This site on a biotin-requiring enzyme from Arthrobacter poses a mixed chemical problem. Its strands and loops present methionines, aliphatic side chains and aromatic rings among acidic groups and exposed backbone, so a binder has to cover greasy surface without leaving polar atoms buried and unpaired. All structures and outcomes here are computed rather than measured, and real binding may differ.

Target sequence: MEILFPMMSGDPAEPGVLLEWRAPDGSAVAAYQVIAEVTVNKFDAEINTPVAGTLAWVVAEGDEVAQGAVIATIE

Starting antibody Fv: VH: QVQLQESGPGLVKPSQTLSLTCSFSGFSSSEDYDEIGWIRQPSGKGLEWLAHILLAGDEGYNPSLKSRLTISKDTSKNQVSLKITSVTAADTAVYFCARRLYFETYFSSWGQGTLVTVSS VL: DIQMTQSTSSLSASVGDRVTITCRASQSINNNLNWYQQKPGKAVKLLIYWTSNLHSGVPSRFSGSGSGTDYTLTISSLQQEDFATYFCQQYSNPTITFGQGTKLEIK

Modelled complex:
């Protein structure tokens, strides 16, 4: 299951930032658990996983990330 | 093009179980990101979210109604169903199904709604 | 739980008017607020997501603004097809909450 950076603005070319991981890389996560915090412009959002499984980070804290890009996978 | 269509019984007696079906097309039931939600509207009142289900995963429920709700999916038929047990007149509403991607906070596509009346 | 309040249940207006509809959250929601348009017997339409972003195909006369607890939908020059009920909505993982709606009627 791929976890995507949400579409938070009307300009899909506007980059976001992964601010903080809220669950460790490689850890077990529950459905609807918050796994990350992200931002676009001034607006922060919490990212949850819709499924339980093993979290794998695809991006690092502080990375600039395109809206709609993969940030994690759940196995 | 994404399309959703609700179907339901029209009339249900108090204390019975209300069953609703959402038939959808224009996206694959195997897509990892698609959620179908159920929202209802009593006559002259606001919208109330009931439940949603990720087609590739798990369901979520409105906590105030959770004990009476069951959402399920049949991916082979492109259908999502909702059951509401022990209905009363307060459950009389137009029932909508709607689609969102799990990483969106909004429902981008809605059905036209189906009226269900709970009456003795 | 976050409560969404639309303090005005109905508005009367004429074609060409500028109309503002308000929505208040019981606590700060960090601009995660969406607006919908509803007409009887028709599918609900998404108008605006994340406070101010126009959904594809929505006329530019619609705009949204707000922050914290206070949000508005504005129609700059009301058209005949805009007479409808308007709902705000927020998402508080995993729950979804709507305002009570504001019905916009012909004056």
């Amino acid at each position: 299951m791929e976890i995507l950076f949400p579409m938070m603005s009307g300009d899909p070319a506007e980059p976001g930032v992964l601010l903080e991981w809220r669950a460790p890389d490689g850890s077990a996560v529950a459905a609807y658990q918050v796994i990350a915090e992200v931002t676009v412009n001034k607006f922060d959002a919490e990212i949850n996983t819709p499924v339980a499984g093993t979290l794998a980070w695809v991006v690092a804290e502080g990375d600039e990330v395109a809206q709609g890009a993969v940030i994690a996978t759940i196995e | 093009q994404v399309q959703l269509q609700e179907s339901g019984p029209g009339l249900v007696k108090p204390s019975q179980t209300l069953s609703l079906t959402c038939s959808f097309s224009g996206f694959s039931s195997s897509e990892d990101y698609d959620e179908i939600g159920w929202i209802r509207q009593p006559s002259g009142k606001g919208l109330e979210w009931l439940a949603h289900i990720l087609l590739a995963g798990d369901e979520g429920y409105n906590p105030s109604l959770k004990s009476r709700l069951t959402i399920s999916k049949d991916t082979s038929k492109n259908q999502v169903s909702l059951k509401i047990t022990s209905v009363t007149a307060a459950d009389t509403a137009v029932y909508f199904c709607a689609r969102r991607l799990y990483f969106e906070t909004y429902f981008s596509s809605w059905g036209q709604g189906t009226l269900v009346t709970v009456s003795s | 739980d976050i409560q969404m309040t639309q303090s005005t249940s109905s508005l009367s207006a004429s074609v060409g008017d500028r109309v503002t509809i308000t929505c208040r959250a019981s606590q700060s929601i960090n601009n995660n607020l969406n607006w919908y348009q509803q007409k009887p017997g028709k599918a609900v339409k998404l108008l605006i997501y994340w406070t101010s972003n126009l959904h594809s195909g929505v006329p530019s006369r619609f705009s949204g603004s707000g922050s914290g607890t206070d949000y508005t939908l504005t129609i700059s020059s009301l058209q005949q097809e805009d007479f409808a009920t308007y709902f705000c909505q927020q998402y508080s993982n995993p729950t979804i909450t709507f305002g009570q709606g504001t019905k916009l009627e012909i004056k």

Binder residues are marked HC (heavy chain) or LC (light chain), and unmarked residues belong to the target. Numbering is sequential along each chain and follows no antibody scheme.

With HC G60A and LC N93P together, binding is expected to increase relative to the starting design. In CDR-H2, HC A60 rests against Y32, which the glycine only grazed. In CDR-L3, LC P93 stays against N48 but gives up the asparagine's hydrogen bonds to N48 and the Y32 backbone. The bonds from HC H52 and the HC D58 backbone to Y32 also go, as does the contact of HC Y102 with M1. Added packing and stiffer loops may outweigh these losses, though neither substitution can be credited separately. Both are carried forward.

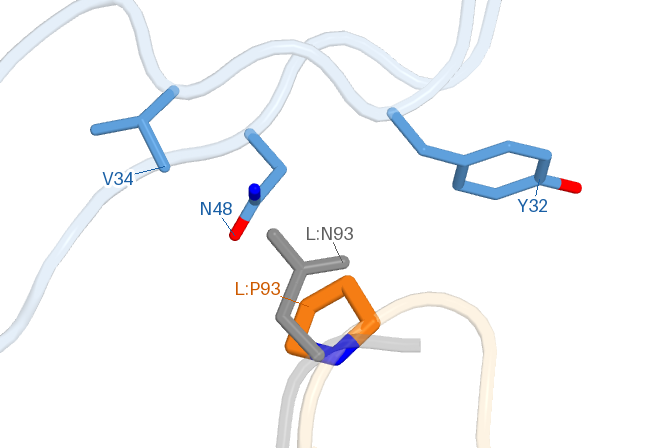
LC N93P, with the old side chain in gray, the new one in orange, and target residues Y32, V34 and N48 in blue. Dashes in these pictures mark polar contacts in a single prediction; only those that persist from model to model count as bonds in the text.

With HC A56G, affinity is predicted to stay put. This CDR-H2 residue only brushes M1 as either alanine or glycine, while HC Y33 shifts its packing from L4 to M1. The methyl group seems to contribute little, and the best design so far is unchanged.

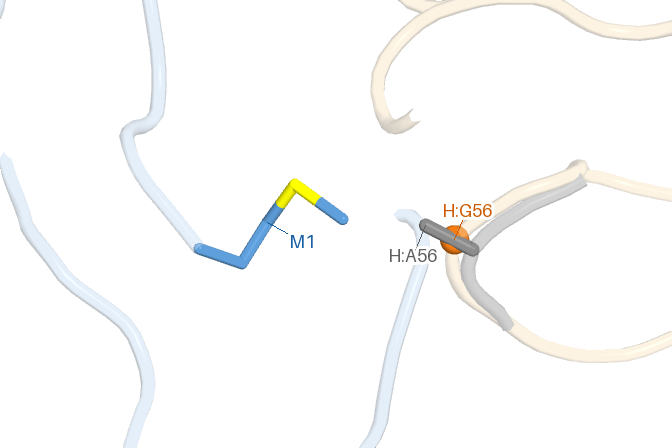
HC A56G beside target residue M1.

LC W50Y pushes predicted binding downward. The tryptophan in CDR-L2 lies across M8 and A45, whereas tyrosine keeps only M8. The larger indole probably spans this nonpolar patch better, and it stays.

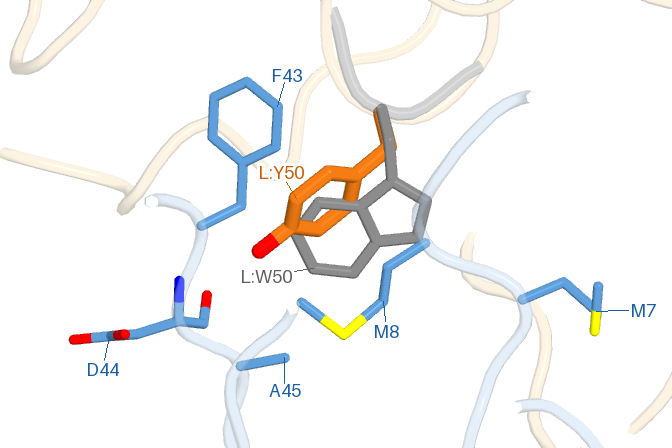
LC W50Y with target residues M7, M8, F43, D44 and A45.

The HC E59I mutant is expected to bind less tightly than the best design so far. Either side chain at this CDR-H2 position scarcely reaches Y32, and the mutant adds packing of HC Y33 against M1 and HC D58 against V51. These contacts do not explain the decline. The glutamate is kept.

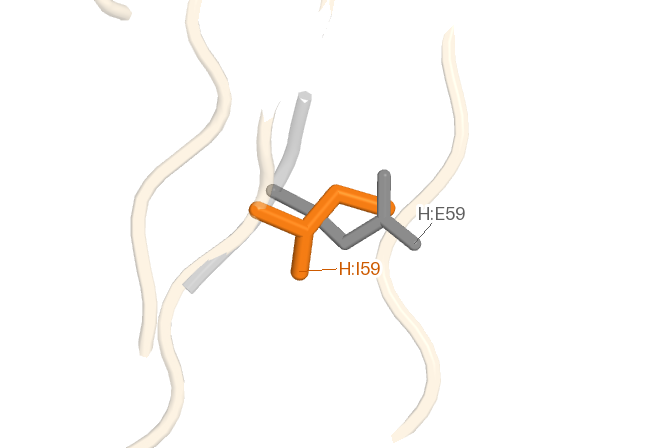
HC E59I, with no target residue close enough to draw.

In the model, the HC Y33E mutant engages the target far less strongly than the best design so far. The CDR-H1 tyrosine hydrogen-bonds to E2 and leans on L4, while glutamate retains only a faint touch on L4. The substitution removes a ring and a donor and probably brings like charges together near E2. New contacts from HC L54 and HC Y102 to M1 do not compensate, so the tyrosine remains.

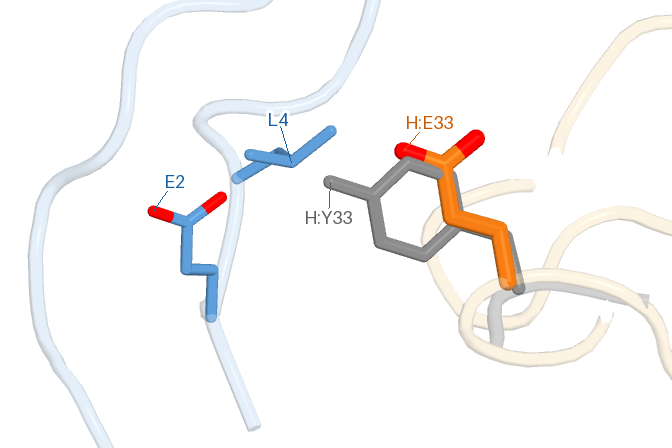
HC Y33E with target residues E2 and L4.

Once LC N31G is introduced, binding is expected to increase. The CDR-L1 asparagine sits against F43. Glycine largely gives up that contact, and LC W50 now packs against F43 instead. Removing the side chain may let a better-matched, aromatic partner reach the phenyl ring. This mutant becomes the best design so far.

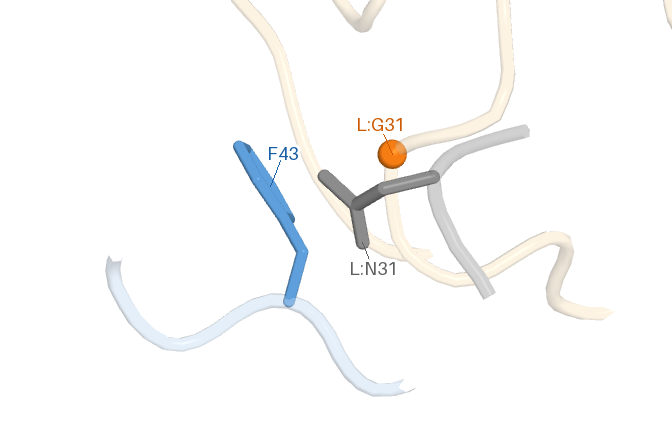
LC N31G beside target residue F43.

With HC D58W, affinity is predicted to decrease. The CDR-H2 aspartate only skims A31, Y32 and A52, whereas tryptophan presses against A31, V51 and A52. The extra contact does not pay, perhaps because so bulky a ring fits awkwardly here, and the substitution is dropped.

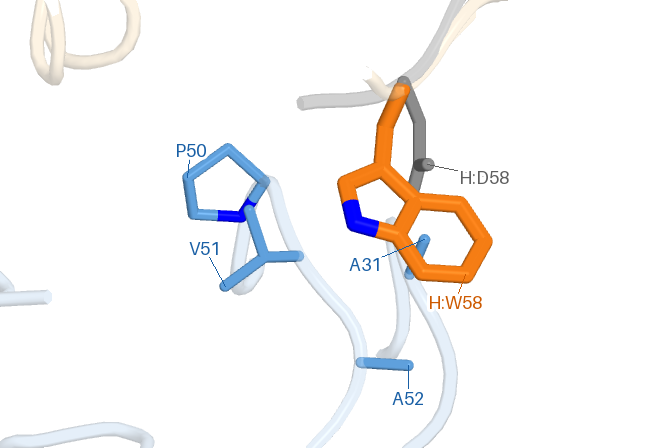
HC D58W with target residues A31, P50, V51 and A52.

HC Y102S pushes computed binding sharply downward. This CDR-H3 tyrosine hydrogen-bonds to the backbone of E2 and L4 and rests on P50. Serine keeps only the P50 contact, presumably because its hydroxyl cannot reach the strand. HC Y33 also moves its bond from the E2 side chain to the E2 backbone and picks up M1. HC Y102 is retained.

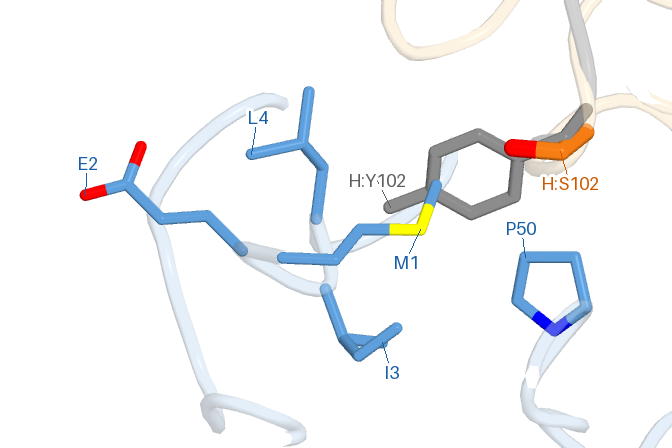
HC Y102S with target residues M1, E2, I3, L4 and P50.

By prediction, the HC D58I mutant may well bind about as tightly as the best design so far. Isoleucine makes glancing contact with A31, Y32, P50 and V51, as loose as the aspartate's contacts. Swapping charge for hydrophobicity is apparently not enough here, and the change is not adopted.

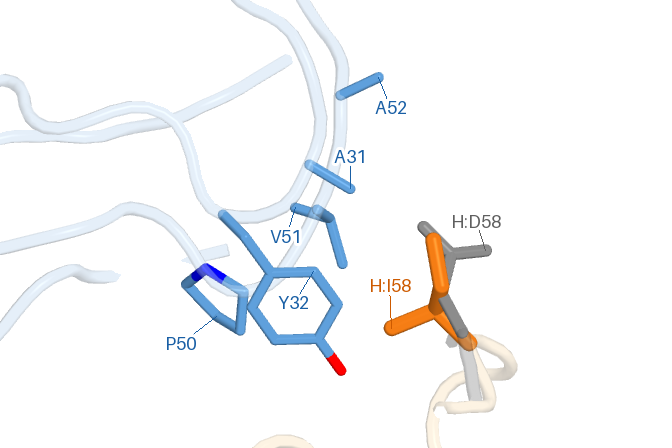
HC D58I with target residues A31, Y32, P50, V51 and A52.

As modelled, the LC N53H mutant engages the target less strongly. In CDR-L2, asparagine hydrogen-bonds to the backbone of M8 and G10 and lies against S9 and G10. Histidine preserves the packing and the G10 bond but loses the bond to M8. The amide seems better shaped for this loop's backbone, so it stays.

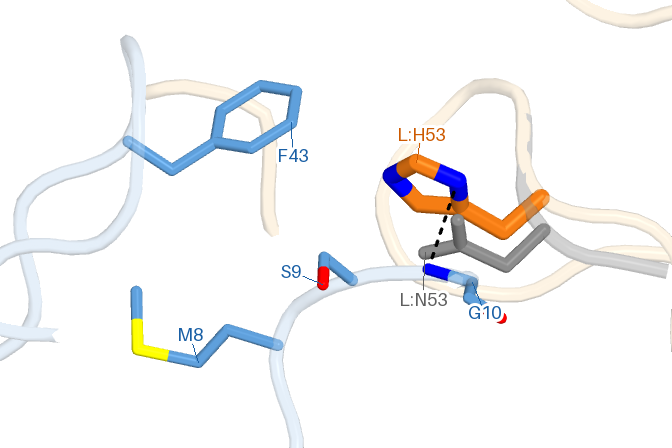
LC N53H with target residues M8, S9, G10 and F43.

Once HC E59W is made, binding is expected to decrease relative to the best design so far. Tryptophan, like glutamate, hardly meets Y32, so the contacts offer no explanation. Since isoleucine also falls short, this position may prefer a polar residue. The glutamate again remains.

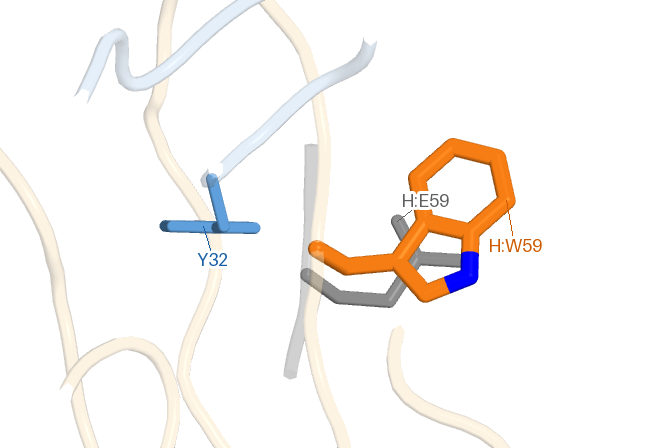
HC E59W beside target residue Y32.

With LC P93S, predicted affinity decreases. Serine keeps the packing against N48 and adds a hydrogen bond to it, and the HC D58 backbone regains its bond to Y32. Proline nonetheless fares better and is kept, which suggests that its restraint on CDR-L3 is worth more than these bonds.

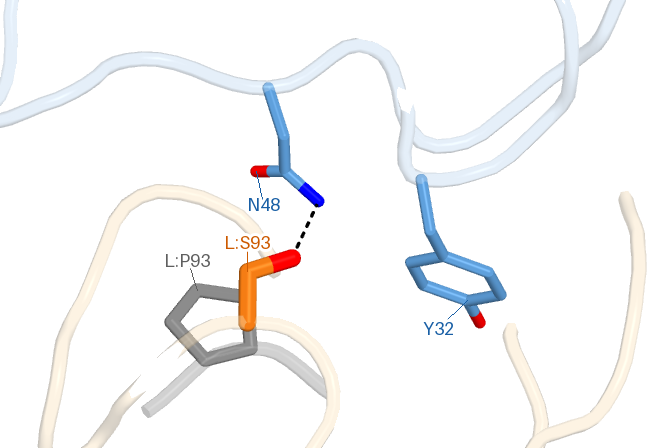
LC P93S with target residues Y32 and N48.

HC D58T pushes predicted binding upward. Where aspartate makes only marginal contact, threonine packs against Y32 and hydrogen-bonds to the P50 backbone, and HC H52 recovers its bond to Y32. A compact side chain with a hydroxyl seems to fit, since isoleucine is similarly branched but has no donor, and tryptophan is much larger. The substitution joins the best design so far.

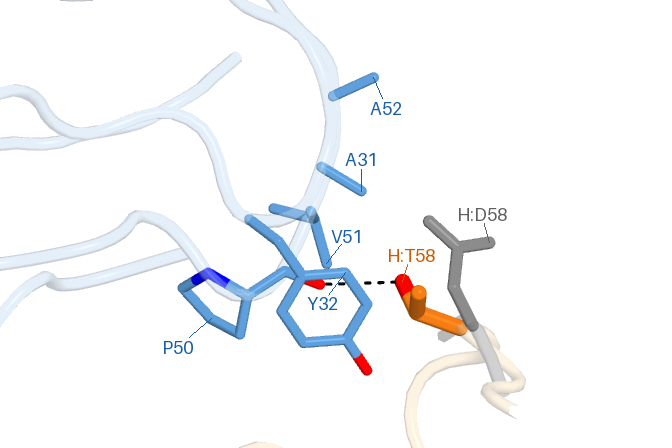
HC D58T with target residues A31, Y32, P50, V51 and A52.

Taken together, HC T58F and HC Y102R are expected to make binding far weaker. The mutant cannot be placed reliably on the target, so its contacts are unknown. It replaces both the threonine that holds Y32 and P50 and the tyrosine that covers M1, I3 and P50 while bonding to the E2 and L4 backbone. Either change could be responsible, and neither is kept.

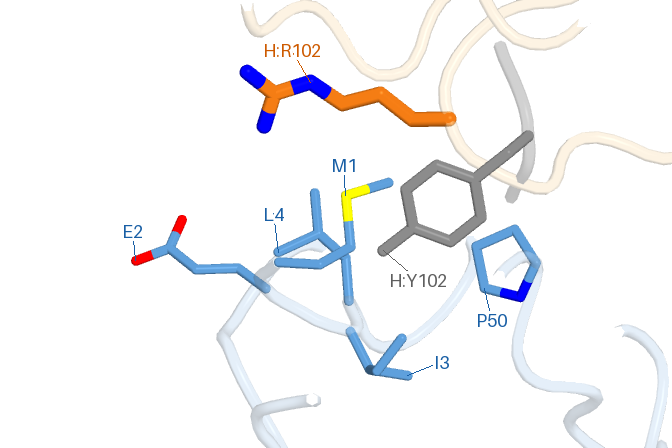
HC Y102R, with the mutant laid onto the earlier design's pose, near target residues M1, E2, I3, L4 and P50.

The HC F103L mutant is computed to engage the target far less strongly. The CDR-H3 phenylalanine sits against L4. Leucine touches both I3 and L4, but HC Y33 loses its own packing on L4. The ring may help organize the aromatic side chains around L4, although the contacts alone hardly account for so large a drop. Phenylalanine stays.

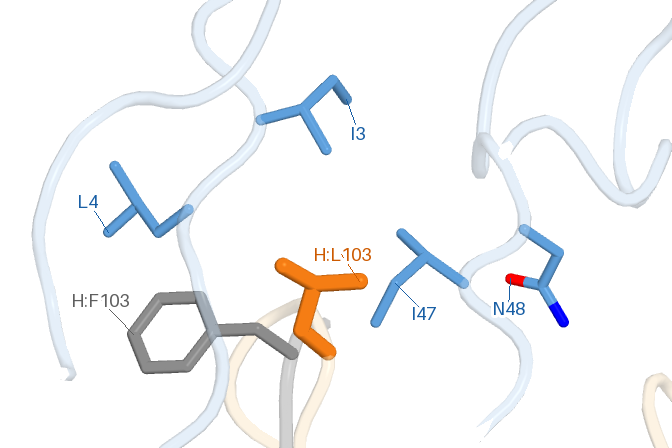
HC F103L with target residues I3, L4, I47 and N48.

Once HC A60L and LC G31K are combined, binding is expected to fall far below that of the best design so far. Leucine contacts Y32 as alanine does, and lysine lies against F43, which glycine only grazes. Hydrogen bonds also appear from HC E35 to Y32 and from LC Y91 to N48. These gains do not explain the fall. Crowding at either position or the added charge might, but the effects cannot be separated, and both substitutions are discarded.

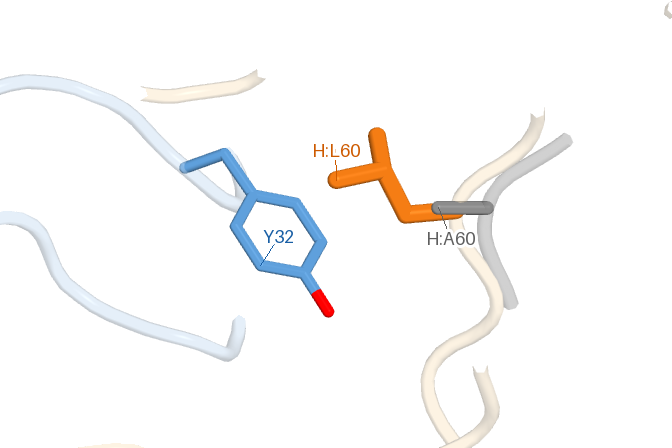
HC A60L beside target residue Y32.

With HC A56G, now made in the updated background, affinity is predicted to stay put. Neither residue holds a lasting contact with the target, and HC H52 trades its hydrogen bond to Y32 for packing. The position again looks peripheral, and alanine is retained.

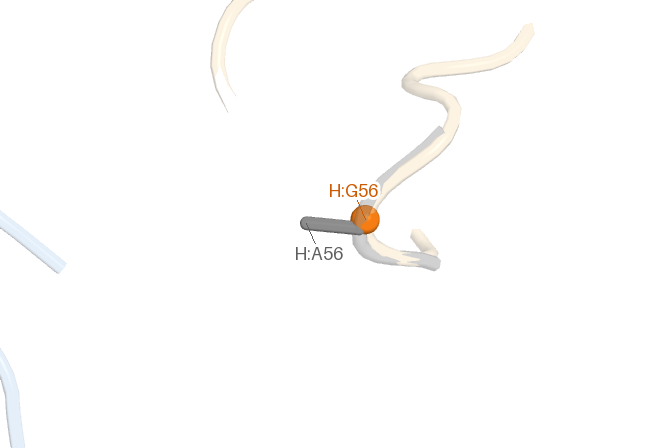
HC A56G, with no target residue near enough to be shown.

The best design overall carries HC D58T, HC G60A, LC N31G and LC N93P. It is predicted to bind far better than the starting design, with moderate confidence in the modelled interface.

Final sequence: VH: QVQLQESGPGLVKPSQTLSLTCSFSGFSSSEDYDEIGWIRQPSGKGLEWLAHILLAGTEAYNPSLKSRLTISKDTSKNQVSLKITSVTAADTAVYFCARRLYFETYFSSWGQGTLVTVSS VL: DIQMTQSTSSLSASVGDRVTITCRASQSINGNLNWYQQKPGKAVKLLIYWTSNLHSGVPSRFSGSGSGTDYTLTISSLQQEDFATYFCQQYSPPTITFGQGTKLEIK

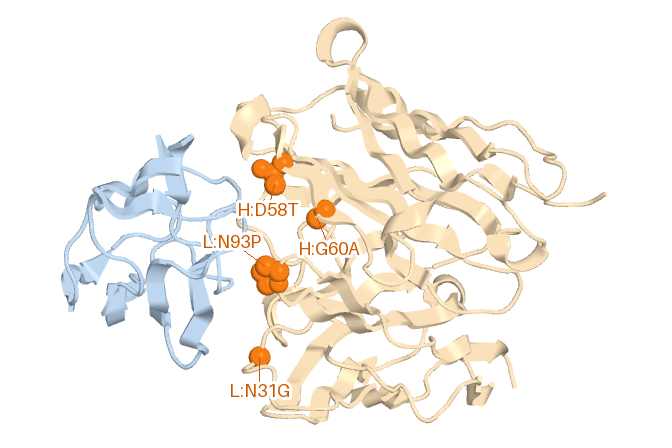
The whole final complex, with the target in pale blue, the binder in pale orange, and side chains that differ from the start as orange spheres.

Against this target, the predictions favor aromatic side chains along the strand from M1 to L4: HC Y102 to reach its backbone, HC Y33 to bond with E2 and cover L4, and HC F103 to pack against L4. They also favor the broad ring of LC W50 across M8, F43 and A45, and the amide of LC N53 against the backbone of M8 and G10. Around Y32, N48 and P50, compact residues do best, with a small hydroxyl-bearing side chain at HC 58, alanine at HC 60 and proline at LC 93. Glycine is preferred at LC 31, beside F43.

The predictions argue against shrinking the aromatic anchors, placing an acid near E2, adding a bulky ring at HC 58 or making HC 59 hydrophobic. They also caution against judging a substitution by added contacts alone, since several mutants gain packing or hydrogen bonds and still lose predicted affinity.